The target is a nuclease 3 domain protein of the Phage-Barnase-EndoU-ColicinE5/D-RelE-like group, from Bacilli: MELVIKIIGSISEDIKRKLGIKTDINNIIMSDGFIKHLEKRNHQNMYKYLDNVSDIIKNPDYIGVNPREKSASLEYVKLYEDNVLLGIKIDIKKDYFYIAIMHEISNLKLSQRIKNKRLIKFDKK

The starting design is a 74-residue minibinder: GFTLEDLLAMSPAESEEVLFEYEDELEEFLKEEYGIDPDDFLTMEFDEDEEYESEEDSPPGKIRRKFFEYIAAQ

Structure prediction before any mutation:
Amino acid sequence: MELVIKIIGSISEDIKRKLGIKTDINNIIMSDGFIKHLEKRNHQNMYKYLDNVSDIIKNPDYIGVNPREKSASLEYVKLYEDNVLLGIKIDIKKDYFYIAIMHEISNLKLSQRIKNKRLIKFDKK
Amino acid sequence: GFTLEDLLAMSPAESEEVLFEYEDELEEFLKEEYGIDPDDFLTMEFDEDEEYESEEDSPPGKIRRKFFEYIAAQ
Repeated sequence: MELVIKIIGSISEDIKRKLGIKTDINNIIMSDGFIKHLEKRNHQNMYKYLDNVSDIIKNPDYIGVNPREKSASLEYVKLYEDNVLLGIKIDIKKDYFYIAIMHEISNLKLSQRIKNKRLIKFDKK
Repeated sequence: GFTLEDLLAMSPAESEEVLFEYEDELEEFLKEEYGIDPDDFLTMEFDEDEEYESEEDSPPGKIRRKFFEYIAAQ
């Protein structure tokens, strides 16, 4: 199957180290299918943040790994007017990461994930 | 259409793309067969104490497999 994709950023070595991720894969892609999905499911008003995805990847406020997934499943959070969460998964066969999820995260849920260390504050030095 | 064999051979990114392409069918399937919303399925969490051999053997992996069987039969 041939996908229509765009490289939207990369996972930094700093983030890989902080999250314990061991892979040579760097590129993060976004597909046209994901964009259409966001447009259709715009009930959380995430489509307006589509132009911010590169910024979220480059300068997240919080990062983590979803502990419920056996394969690497990354969470990047950026605090705009709405708190935006990106779910990023690995595709070893395609040799890239891809954006699978983009939704709002409430302040309550964010606080709970920070408290239980699922999300940690990212300070770019 | 896709055959079941085609769907099962896809990479994770390709599989996700199929879910996006068939989102209306997925919504109907999840509501009728499992009583869940597609957004809940895509972010479904499991008991951390559960162990399984692969992601395909996890509950969302099994549901994904059943959905692929459903759309291949259409």

The binder's second helix runs from target Met1, Lys94 and Tyr98 to the target helix bearing His37, Lys40 and Arg41. Its third helix and the following loop reach toward target His103, Arg68 and Arg118. All structures and binding effects here are computed, so experiments might show otherwise.

Each variant makes swaps in the best binder so far, called the reference, and replaces it only by outranking it.

Proline 38 to tyrosine gives a stronger predicted binder than the starting design. Proline, in the third helix, only grazes target Arg41, whereas tyrosine rests against both His37 and Arg41. Its broad ring plausibly suits those flat side chains. Tyr38 is carried forward.

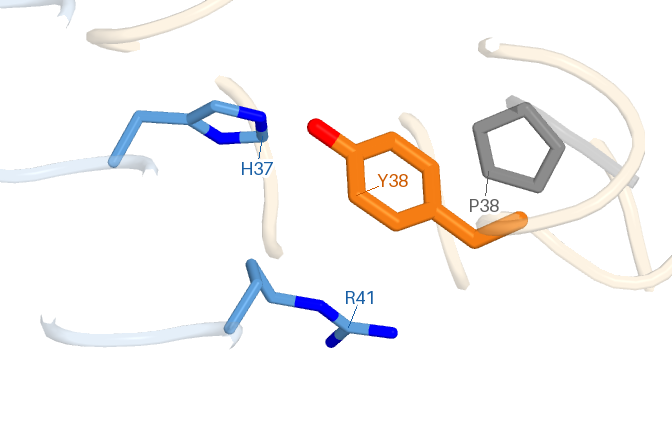
Proline 38 (gray) to tyrosine (orange), with target His37 and Arg41 (blue). Here and below, any dashes link polar atoms that lie close in one sampled model; the text follows the consensus of the predictions, so the two can differ.

Alanine 13 to phenylalanine with phenylalanine 46 to tryptophan is computed to be roughly affinity-neutral. Binder Phe13 extends from the second helix to target Leu3, Ile5 and Ile29, but position 46, in the third, loses its packing around target Gly87 and Ile101. Gain and loss may cancel.

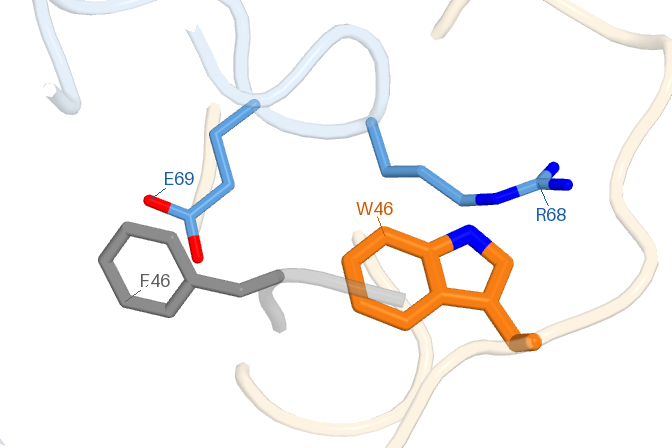
Phenylalanine 46 to tryptophan near target Arg68 and Glu69, with the old binder overlaid on the new pose.

Glutamate 14 to tryptophan with tyrosine 38 to leucine appears to compromise predicted binding severely. Position 14 loses its salt bridge to target Lys94, position 38 no longer reaches target His37, and the binder shifts. Either loss could contribute.

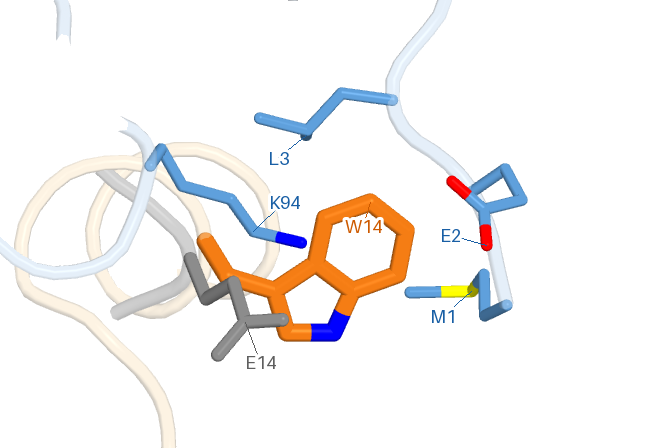
Glutamate 14 to tryptophan, with target Met1, Leu3 and Lys94.

The glutamate 16 to tyrosine variant is expected to bind on par with the reference. This second-helix position keeps target Tyr98 and adds Lys89 and Ala100, but the extra contact brings no evident benefit.

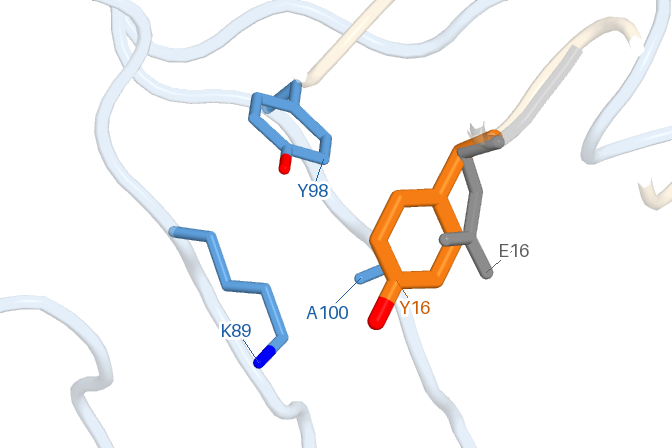
Glutamate 16 to tyrosine, with target Lys89, Tyr98 and Ala100.

Proline 12 to histidine with alanine 13 to tryptophan seems, as modelled, to strongly disfavor complex formation. Both original residues nestle against target Asp91 and Tyr98. Afterward, binder His12 has no lasting partner, Trp13 makes only a backbone hydrogen bond to target Tyr98, and the binder moves. Phenylalanine was accommodated at 13, so the cause may be tryptophan's greater bulk, the lost proline, or both.

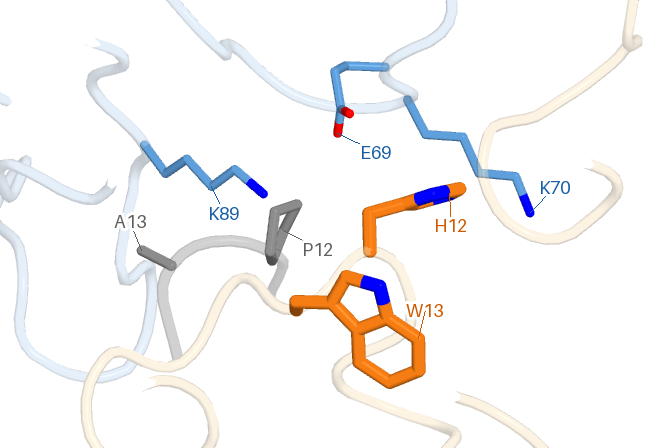
Proline 12 to histidine and alanine 13 to tryptophan near target Glu69, Lys70 and Lys89, with the old binder overlaid on the new pose.

Phenylalanine 46 to tyrosine probably does not alter predicted affinity. The new ring still lies against target Glu75, Gly87 and Ile101, which may be enough despite lost contacts with target Lys89 and Arg118.

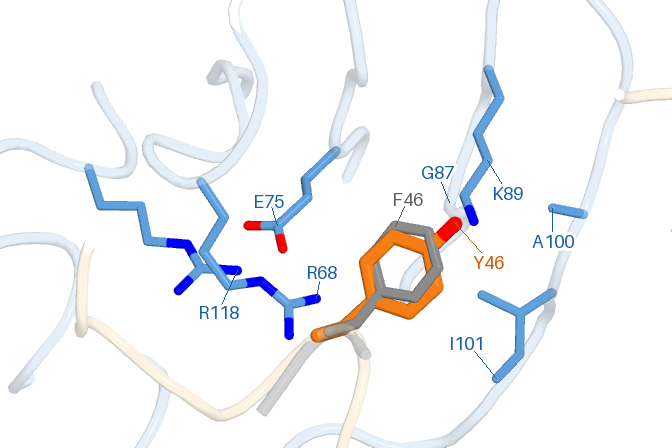
Phenylalanine 46 to tyrosine, with target Glu75, Gly87, Lys89 and Ile101.

Glutamate 45 to aspartate with tyrosine 52 to glutamine is predicted to give an about equally effective binder. The shorter acid preserves the salt bridge to target Lys89 and the backbone hydrogen bond to target Asn66. Loop position 52 only skims the target with either residue.

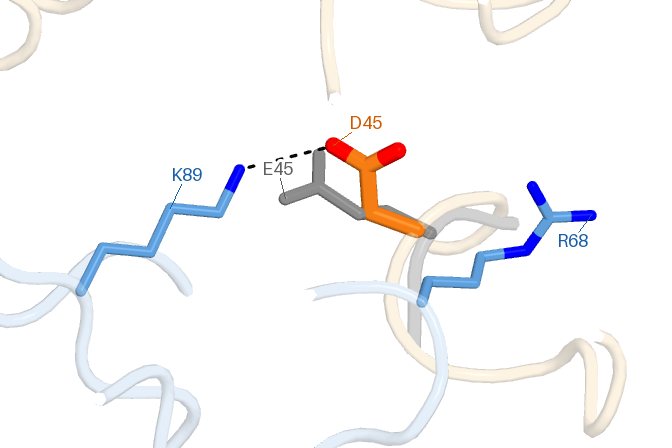
Glutamate 45 to aspartate, with target Arg68 and Lys89.

Methionine 10 to arginine with phenylalanine 20 to valine is computed to be sharply affinity-reducing. Binder Phe20 spreads from the second helix over target Gly33, Phe34 and His37, while valine reaches only Gly33. Loop position 10 loses just a marginal contact with target Met1, making the missing ring the likelier cause.

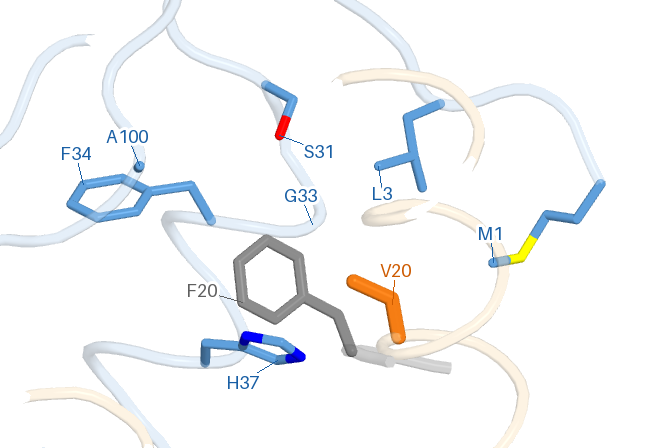
Phenylalanine 20 to valine, with target Gly33, Phe34 and His37.

Leucine 42 to glutamate with phenylalanine 46 to tryptophan appears to boost predicted binding. Where leucine simply leaned on target His37, glutamate hydrogen-bonds to it and also touches target Ile101. This time tryptophan retains phenylalanine's seat on target Glu75, Gly87, Lys89 and Ile101. A polar partner for histidine and a broader ring could each help, and both swaps enter the reference.

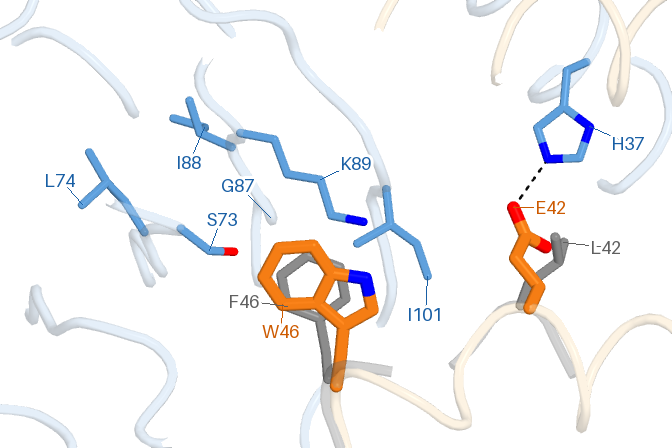
Leucine 42 to glutamate and phenylalanine 46 to tryptophan, with target His37, Gly87, Lys89 and Ile101.

The variant combining phenylalanine 20 to serine and tyrosine 52 to glutamate is expected to bind more weakly than this reference. Serine hydrogen-bonds to the backbone of target Gly33 but leaves Phe34 and His37, while position 52 loosens its hold on target Arg68. The new bond seemingly cannot repay the lost packing.

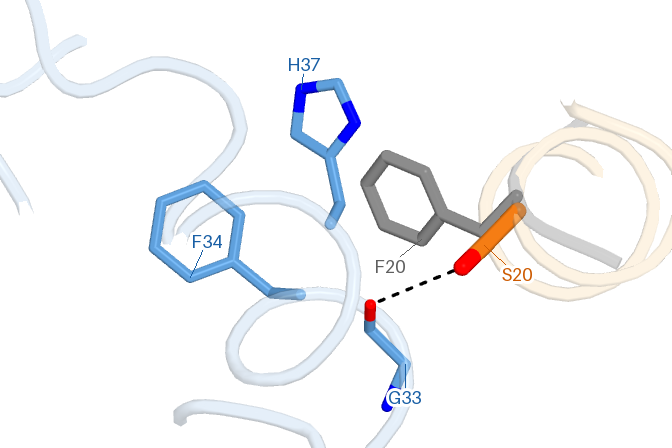
Phenylalanine 20 to serine, with target Gly33, Phe34 and His37.

Glutamate 14 to glycine seems to disfavor the modelled complex. The salt bridge to target Lys94 and the packing against target Met1 both disappear. This lone swap suggests that the glutamate matters, although glycine may also destabilize the helix.

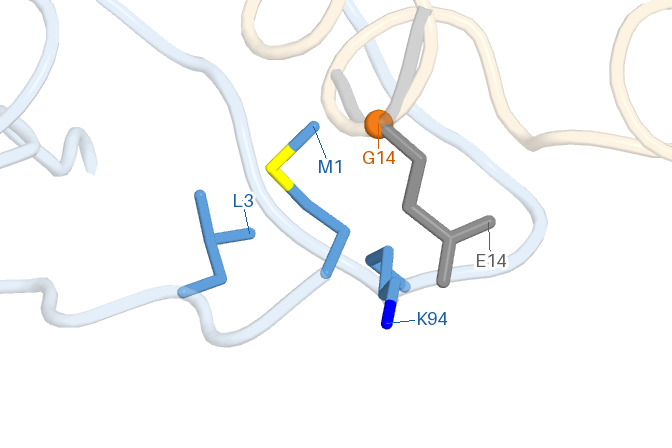
Glutamate 14 to glycine, with target Met1, Leu3 and Lys94.

Aspartate 24 to tyrosine probably leaves predicted affinity unchanged. A salt bridge from the second helix to target Lys40 gives way to a glancing contact, suggesting that this charge pair is dispensable.

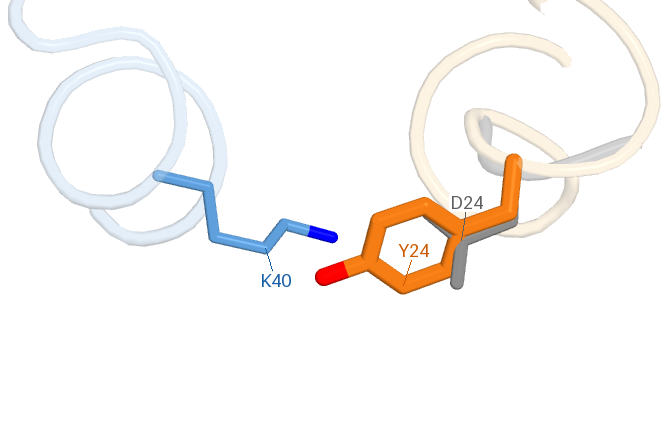
Aspartate 24 to tyrosine, with target Lys40.

Phenylalanine 20 to histidine with glutamate 45 to tryptophan yields a binder predicted to match the reference. Histidine still covers target Gly33, Phe34 and His37, consistent with a preference for a flat ring. Tryptophan trades the salt bridge to target Lys89 for packing against that lysine and Arg68, plus a hydrogen bond to target Ser73.

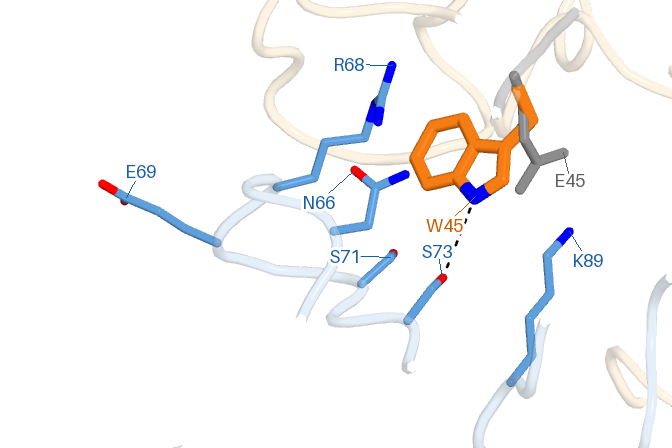
Glutamate 45 to tryptophan, with target Arg68, Ser73 and Lys89.

Aspartate 39 to glutamate with glutamate 42 to leucine is computed to be about affinity-neutral. Position 39 exchanges its salt bridge to target Arg41 for a hydrogen bond to target His43, and position 42 loses its bond to target His37. New salt bridges from binder Glu23 and Asp24 may compensate.

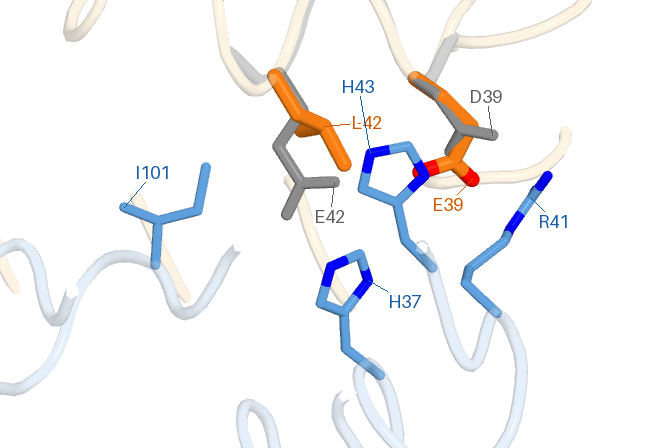
Aspartate 39 to glutamate and glutamate 42 to leucine, with target His37, Arg41, His43 and Ile101.

Glutamate 23 to arginine with tyrosine 52 to tryptophan appears to weaken predicted binding. At 23, a salt bridge to target Arg41 becomes a close approach of positive charges, and the binder repositions. Either ring at 52 lies against target Arg68, so repulsion is the more plausible explanation.

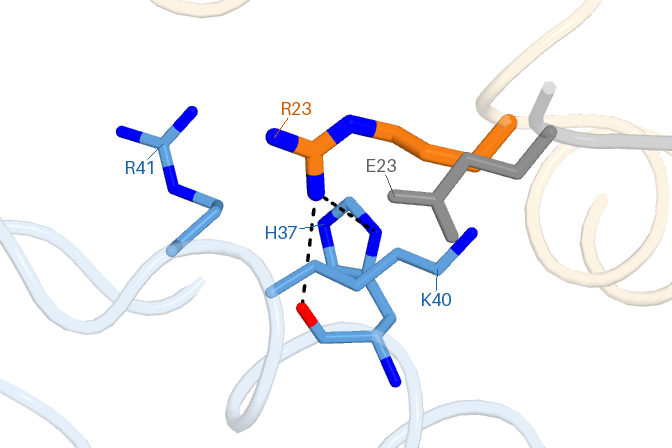
Glutamate 23 to arginine, with target His37, Lys40 and Arg41.

The variant combining phenylalanine 2 to tyrosine and glutamate 16 to glutamine is expected to bind more strongly than the reference. Near the binder's N-terminus, Tyr2 settles against target Met1, where phenylalanine had no stable contact in the reference. Glutamate only brushed target Tyr98 and Ala100, whereas glutamine packs against Tyr98 and hydrogen-bonds to the backbone of target Ile99, perhaps because its amide can act as a donor. Both swaps are kept, their separate contributions unknown.

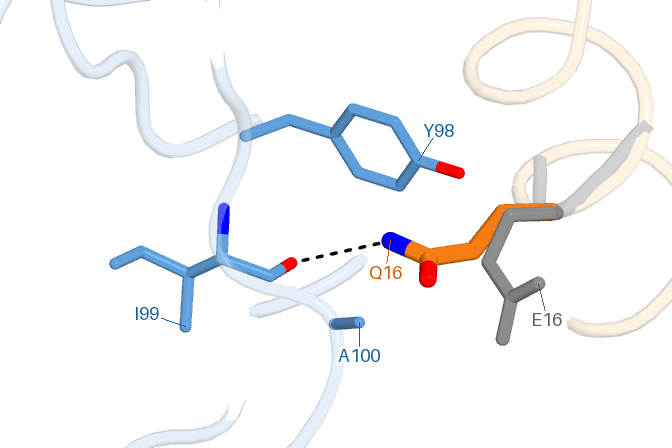
Glutamate 16 to glutamine, with target Tyr98, Ile99 and Ala100.

Glutamate 23 to asparagine with glutamate 50 to tyrosine seems to leave modelled complex formation unaffected. Asparagine replaces the salt bridge to target Arg41 with a hydrogen bond, so a neutral polar partner may suffice. Loop position 50 gives up only faint contacts with target Pro67 and Arg68.

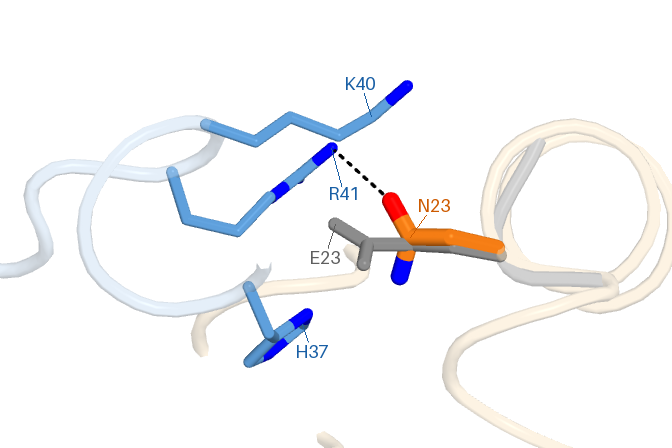
Glutamate 23 to asparagine, with target His37, Lys40 and Arg41.

The best design of the series carries Tyr2, Gln16, Tyr38, Glu42 and Trp46. It ranks far above the start, with a confidently predicted interface: GYTLEDLLAMSPAESQEVLFEYEDELEEFLKEEYGIDYDDFETMEWDEDEEYESEEDSPPGKIRRKFFEYIAAQ

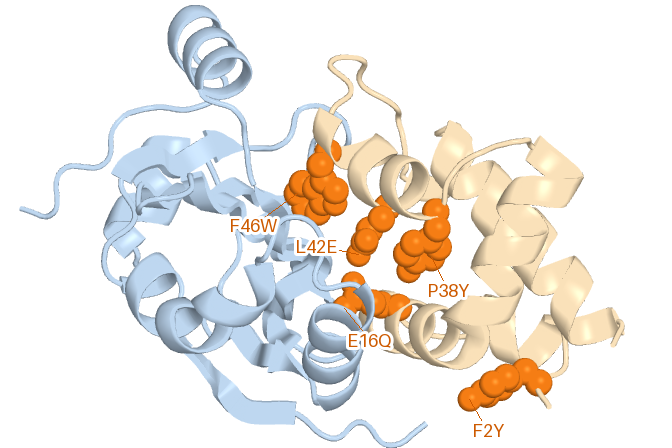
The final complex, with the target pale blue, the binder pale orange and the side chains that differ from the start as orange spheres.

Against this target, the predictions favor flat rings at binder positions 20, 38 and 46. Phenylalanine or histidine at 20 covers target Gly33, Phe34 and His37; tyrosine at 38 meets target His37 and Arg41; and an aromatic at 46 lies over target Gly87 and Ile101. They also favor glutamate at 14, opposite target Lys94, and an acid or neutral amide at 23, opposite target Arg41. Binder Tyr2 with Gln16, and Glu42 with Trp46, are supported only as pairs, while positions 24, 45 and 50 appear permissive.

The predictions argue against removing binder Glu14. On the less direct evidence of paired swaps, they also discourage small side chains at 20, a positive charge at 23, and replacing binder Pro12 and Ala13 together with bulky residues.